User: An arginine on a loop stands out among the hydrophobic and aromatic side chains of this site on YjaB, a putative N-acetyltransferase from Rhodobacterales.

The target sequence is: MSPSPARLRHVPQLAAILWSFTRDTPWLPQVRSRRTDLGLLTKVVRRGWVRLIRDGRGPAGFIARDGARVHAIYVHPRARGKGLGRLLLDDAKSCADRLELYVVQANKPARQFYAAQGFAEVSRSSGVGNDESLPDILMVWPPHKPAPEKAMT

The starting minibinder is: SGEEKERFLKDRENIEKYSLKEVKELLQRAMRVALKYSGSLKEAWEFFEEQVKFMRRRLRKIKDKEKRKKALDLVTLAEIAFMFYLDLLEQNQQ

How does it sit on the target?

Model: Mainly through its fourth helix, with help from the third. The loop arginine is target Arg32, which pairs with binder Asp87. Every structure and outcome here comes from computation, with no experiment behind it. Each variant is compared with the parent, the best design up to that point, and mutations always refer to the binder.

User: What happens with p.Ser40Asn + p.Lys42Glu + p.Asn92Gln?

Model: The modelled interface deteriorates sharply, and the variant has no reliable placement. In the parent, loop residue Ser40 makes no lasting contact, Lys42 in the third helix lies against target Trp27, Gln30 and Val31, and Asn92 in the fourth touches target Val104 and hydrogen-bonds to Asn107. Reversing a charge or lengthening an amide could each be costly, but their effects cannot be separated.

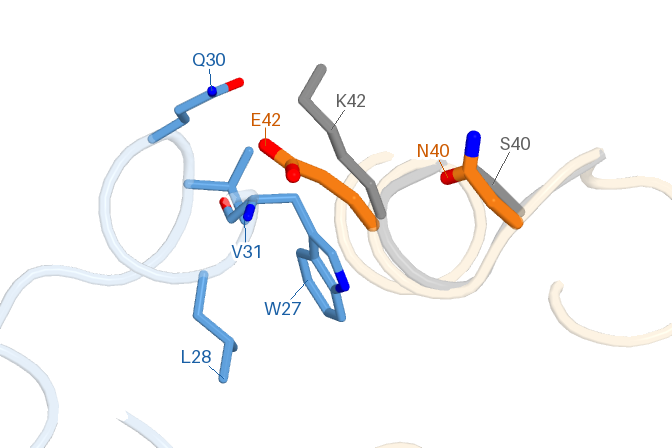
The p.Lys42Glu and p.Ser40Asn mutations are laid onto the parent's pose near target Trp27, Gln30 and Val31, with old side chains gray, new ones orange and target residues blue. Here and below, any dashes link polar atoms that lie close in one sampled model; some don't hold up in repeat predictions, and the text doesn't count them.

User: And p.Leu74Gln, in the fourth helix?

Model: Predicted binding is much weaker, with no dependable pose. Leu74 has no persistent target contact, so the interface does not explain this. Possibly the leucine supports the binder's own fold in a way polar glutamine cannot.

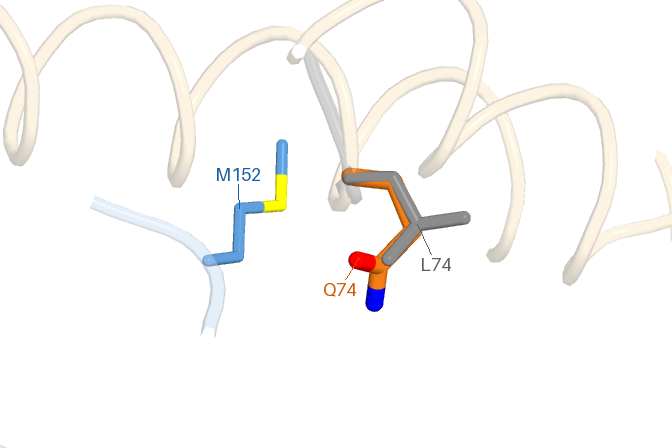
The p.Leu74Gln mutation is overlaid on the parent's pose, with target Met152.

User: What about p.Ala78Leu, a turn further along?

Model: Here too the modelled interface deteriorates greatly, and the binder's position becomes uncertain. Ala78 also lacks a regular target partner. A bulkier side chain might crowd the binder's helices, though that is only an inference.

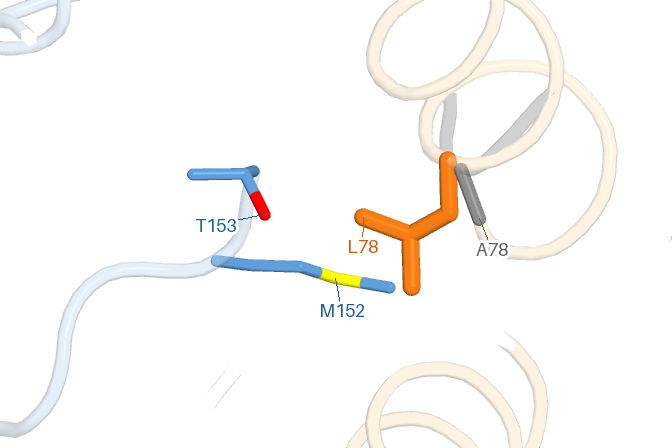
The p.Ala78Leu mutation is superimposed on the parent's pose, with target Met152 and Thr153.

User: How does p.Leu88His fare?

Model: It gives far weaker predicted binding and no trustworthy pose. Leu88, late in the fourth helix, rests against Tyr102 on a target strand. Histidine's flat, polar ring is probably a poor replacement for that hydrophobic contact.

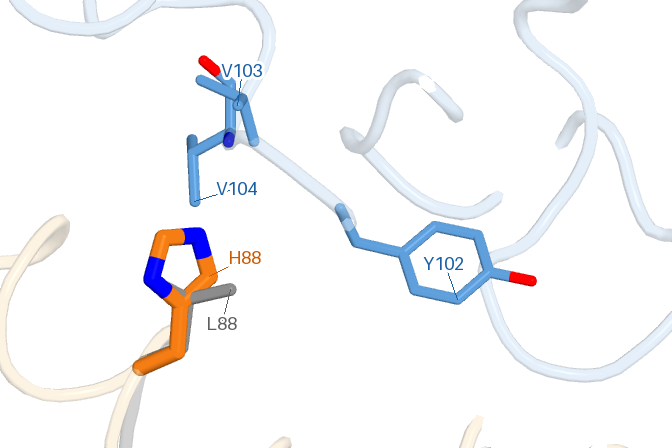
The p.Leu88His mutation is placed on the parent's pose beside target Tyr102, Val103 and Val104.

User: What does p.Phe84Val do?

Model: The modelled interface deteriorates severely, leaving the docking unresolved. Phe84 extends from the fourth helix to target strand residues Ala64, His71, Ala72 and Tyr74. Valine is hydrophobic too, but presumably too short to reach across this surface.

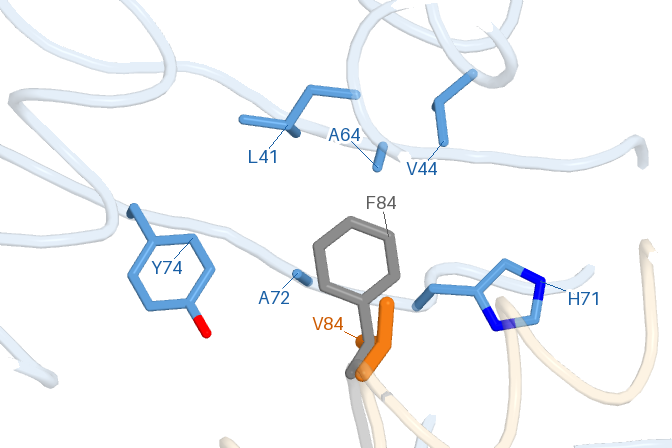
The p.Phe84Val mutation is laid onto the parent's pose near target Ala64, His71, Ala72 and Tyr74.

User: And p.Glu90Trp?

Model: The modelled interface improves, and this variant becomes the parent. Near the end of the fourth helix, Glu90 touches target Thr25 and Trp27 and hydrogen-bonds to Trp27. Tryptophan keeps both neighbours but bonds to Thr25 instead, while binder Leu89 gains contact with target Pro135. The benefit could come from the added ring or from removing the negative charge.

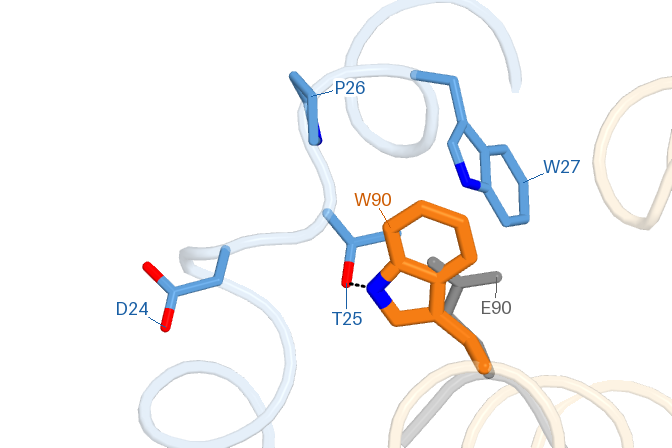
The p.Glu90Trp mutation is shown with target Asp24, Thr25, Pro26 and Trp27.

User: What comes of p.Ile80Val?

Model: Predicted binding is essentially unchanged, so the parent stays. In the middle of the fourth helix, Ile80 meets target Val44, and valine meets both Val44 and Leu40. Binder Met83 loses target Leu40, and binder Leu89 loses Pro135. This hydrophobic patch seems to accept either branched side chain.

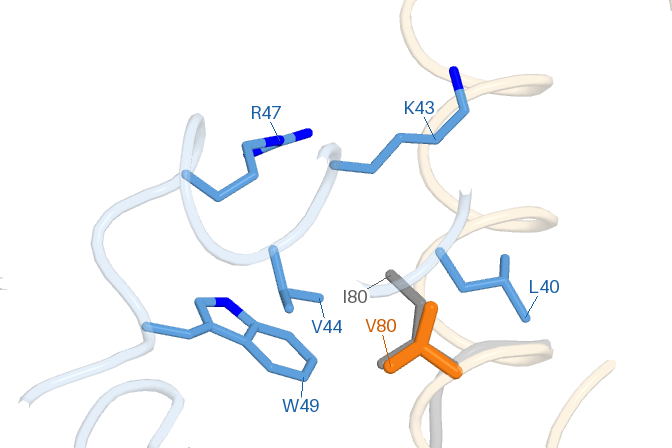
The p.Ile80Val mutation appears with target Leu40, Lys43, Val44, Arg47 and Trp49.

User: How about p.Trp45Tyr, in the third helix?

Model: Predicted binding is weaker. Both rings lie against target Val31 and Arg32, but only tryptophan hydrogen-bonds to the Val31 backbone. Binder Glu79 also loses target Leu40, and binder Leu89 loses Pro135. The indole's size and the position of its NH likely suit this loop better than tyrosine's ring and hydroxyl.

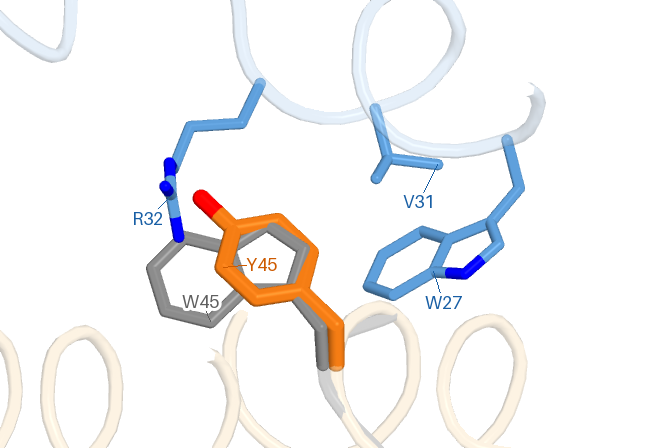
The p.Trp45Tyr mutation is drawn with target Trp27, Val31 and Arg32.

User: What is the result of p.Asn92Met?

Model: There is a large deterioration in the modelled interface. Asn92 touches target Val104 and hydrogen-bonds to Asn107, whereas methionine lies against Ala106 and Asn107 without that bond. Binder Leu89 loses target Pro135 as well. A short polar side chain appears to fit best, which agrees with the earlier glutamine variant, although that one carries other mutations.

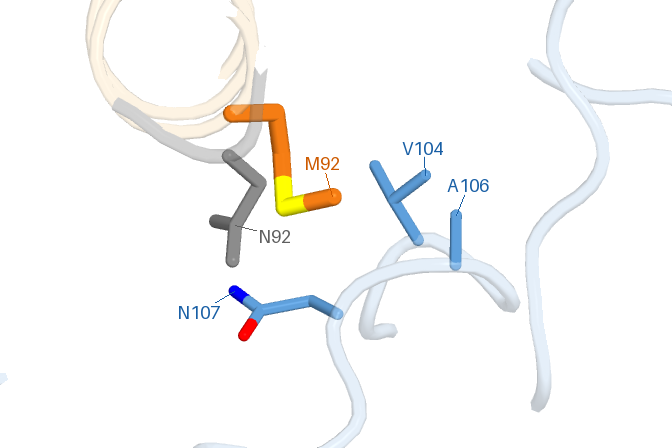
The p.Asn92Met mutation is shown beside target Val104, Ala106 and Asn107.

User: And p.Phe84Glu?

Model: Predicted binding is far weaker, and the binder adopts a different pose. In this parent, Phe84 covers target Phe62, Ala64, His71, Ala72 and Tyr74. Glutamate abandons them for a salt bridge with target Arg32, which apparently cannot make up for the lost packing.

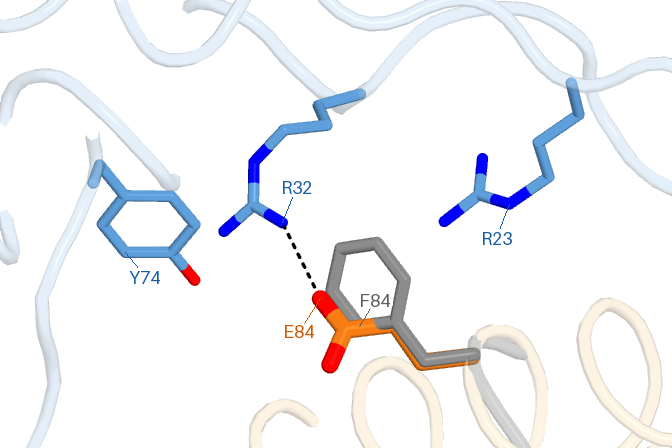
For p.Phe84Glu, the parent is laid onto the new pose, with target Arg23, Arg32 and Tyr74.

User: What about p.Phe84Arg?

Model: The modelled interface holds about level, and the parent is kept. The pose shifts, with arginine leaving target Phe62, Ala64 and His71, retaining Ala72 and Tyr74, adding Phe21 and hydrogen-bonding to the Ile73 backbone. The binder's own Arg32 gains a bond to the backbone of target Glu132, while binder Tyr85 loses its bond to Asp136. A long side chain with a flat end can seemingly stand in for the ring, as valine and glutamate cannot.

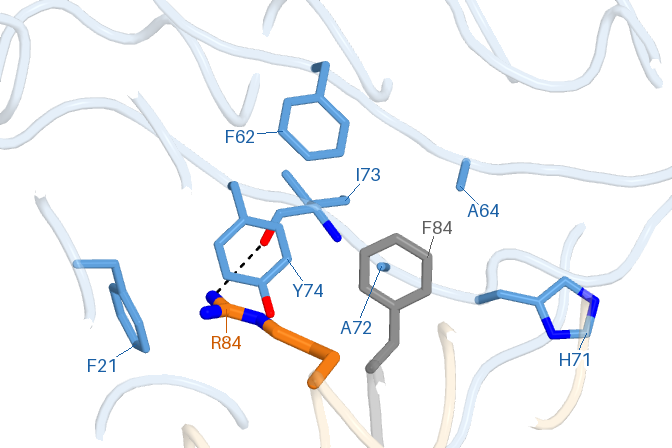
The p.Phe84Arg mutation appears with target Phe21, Ala72, Ile73 and Tyr74.

User: How does p.Arg32Leu + p.Glu46Leu + p.Arg56Thr turn out?

Model: The modelled interface deteriorates. Binder Arg32, in the second helix, grazes target Asp131, while leucine there finds no regular partner. In the third helix, position 46 touches target Val31 either way, and threonine at 56 removes a positive charge close to target Lys43. Binder Leu35 also loses target Leu134. Any relief from repulsion seems outweighed, but no single mutation can be blamed.

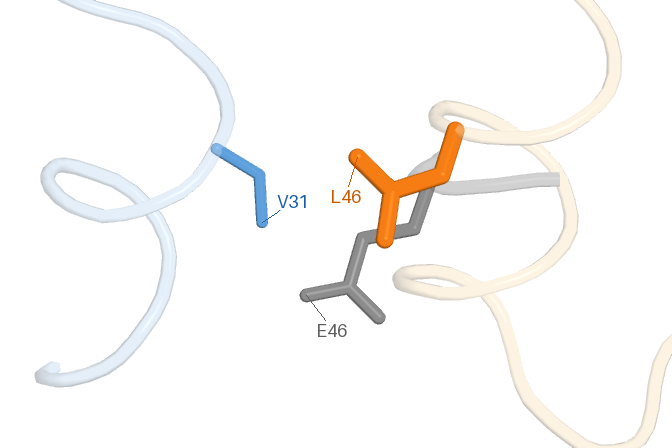
The p.Glu46Leu mutation is shown against target Val31.

User: And p.Lys24Glu + p.Arg58Lys + p.Trp90Ala?

Model: Predicted binding is stronger, and all three mutations pass into the new parent. Positions 24 and 58, in the second and third helices, have no lasting target contact before or after. Alanine at 90 only brushes target Thr25 and Trp27, giving up tryptophan's packing and hydrogen bond, and binder Phe84 loses target Tyr74. These contacts do not account for the gain, and the credit cannot be divided. The large ring is evidently dispensable in this combination, so losing glutamate may be what matters at 90.

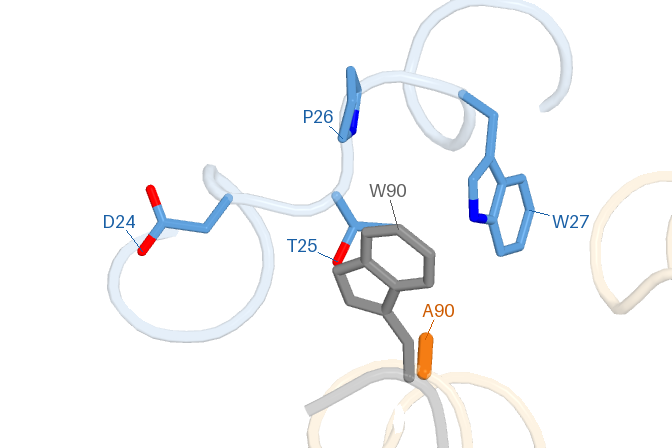
The p.Trp90Ala mutation is drawn with target Asp24, Thr25, Pro26 and Trp27.

User: What happens with p.Leu77Lys?

Model: The modelled interface improves, making this variant the parent. Leu77, in the fourth helix, touches target Arg47 and Trp49, and lysine keeps only Trp49. Binder Glu79 gains a salt bridge with target Lys43, binder Thr76 reaches Arg47, and binder Trp45 reaches Leu40. Meanwhile, the third helix loses some contact with target Trp27 and Val31. Lysine can lay its hydrocarbon stem against a ring while leaving its charge exposed, and the gain may come from the rearranged contacts around it.

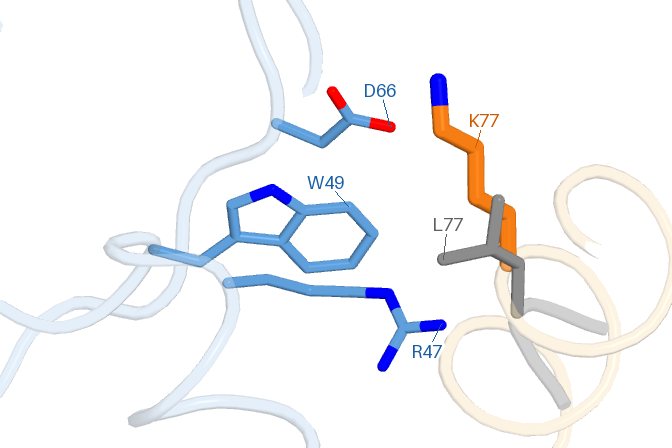
The p.Leu77Lys mutation is shown with target Arg47, Trp49 and Asp66.

User: And p.Glu79Met, two residues along?

Model: Predicted binding stays about the same, and the mutation is not kept. Methionine preserves the contact with target Leu40 but cannot form the salt bridge to Lys43. Binder Arg56 is no longer close to that lysine, binder Leu35 regains target Leu134, and binder Arg32 loses Gly129. These changes may offset one another, and the bridge does not look essential.

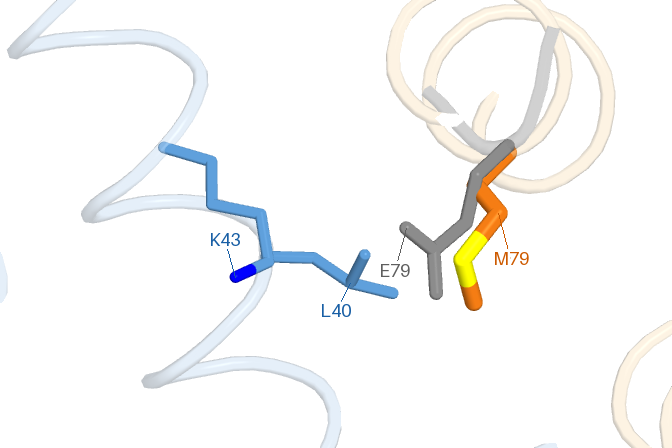
The p.Glu79Met mutation appears beside target Leu40 and Lys43.

User: What does p.Asp87Thr do?

Model: It makes predicted binding weaker. Asp87, in the fourth helix, touches target Thr22 and forms the salt bridge with target Arg32. Threonine offers that arginine only a neutral hydrogen bond, probably a poorer match for its charge. The pose shifts, and binder Leu86 loses target Val31, though binder Leu41 regains Trp27.

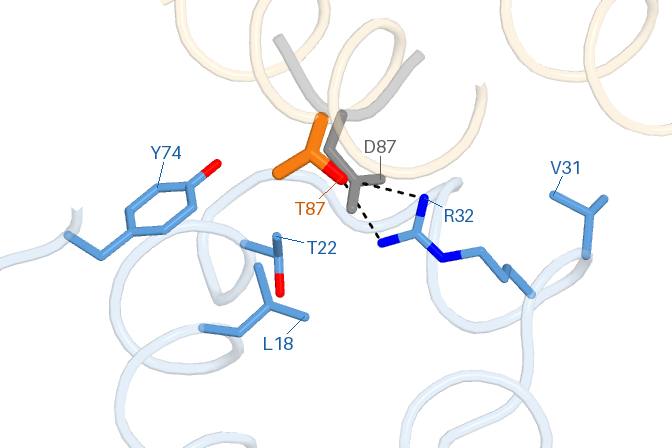
The p.Asp87Thr mutation is drawn with target Thr22, Val31, Arg32 and Tyr74.

User: How does p.Leu89Met fare?

Model: The modelled interface is little changed, so the parent stands. Leu89, near the end of the fourth helix, rests on target Pro135, while methionine only skims Val104 and Asp136. The proline contact therefore seems to contribute little.

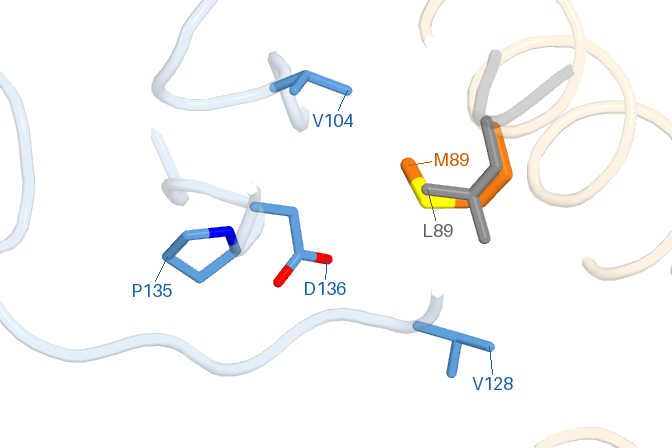
The p.Leu89Met mutation is shown with target Val104, Val128, Pro135 and Asp136.

User: And p.Asp87Met?

Model: The modelled interface deteriorates, and the parent is retained. Methionine reaches target Leu18, Thr22, Leu28 and Tyr74 but gives up the salt bridge to target Arg32. The bridge from binder Glu79 to target Lys43 also disappears. Together with the threonine result, this suggests that pairing the arginine's charge is worth more than extra hydrophobic contact.

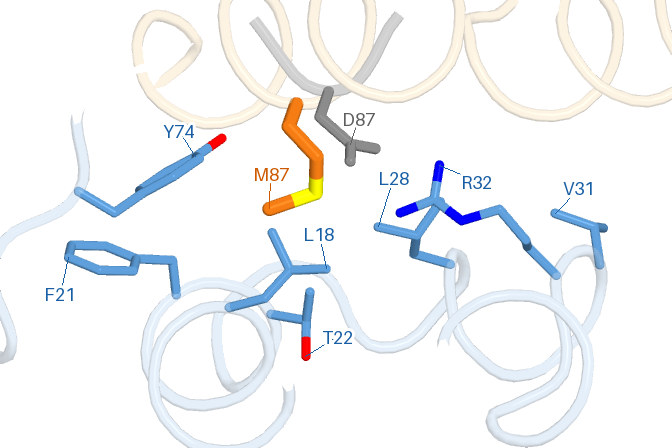
The p.Asp87Met mutation appears with target Leu18, Thr22, Leu28, Arg32 and Tyr74.

User: Which design is best overall?

Model: The one carrying p.Lys24Glu + p.Arg58Lys + p.Leu77Lys + p.Glu90Ala relative to the start. Its predicted binding is much stronger, and its interface is modelled with confidence.

Its sequence is: SGEEKERFLKDRENIEKYSLKEVEELLQRAMRVALKYSGSLKEAWEFFEEQVKFMRRKLRKIKDKEKRKKALDLVTKAEIAFMFYLDLLAQNQQ

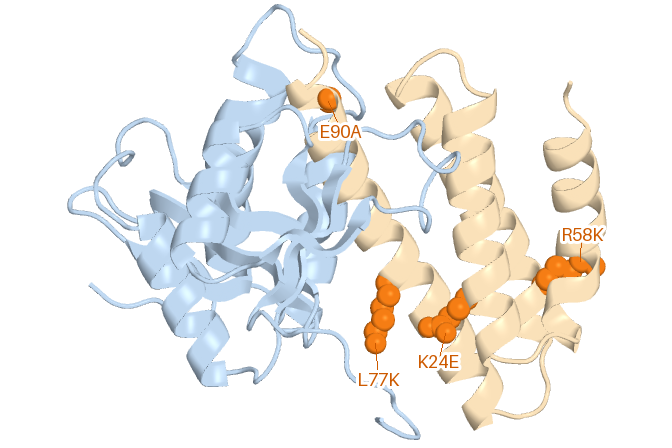
The final complex has the target in pale blue, the binder in pale orange and side chains that differ from the start as orange spheres.

User: So what does this target want from a binder?

Model: The predictions favor a helix that packs against the target's strands and pairs with target Arg32. On the binder, that means aspartate at 87, leucine at 88 against target Tyr102, and a long, flat-ended side chain at 84, where phenylalanine and arginine do comparably. They also favor tryptophan at 45 against target Val31 and Arg32, lysine at 77 beside target Trp49, and asparagine at 92 near target Val104, although its bond to Asn107 is absent from the final model.

There is more freedom at binder positions 79, 80 and 89, where the hydrophobic replacements tried change little, and position 90 needs no large ring. The predictions argue against valine or glutamate at 84, neutral replacements at 87, histidine at 88, tyrosine at 45 and methionine at 92. They also favor keeping binder Leu74 and Ala78, even though neither makes lasting contact with the target.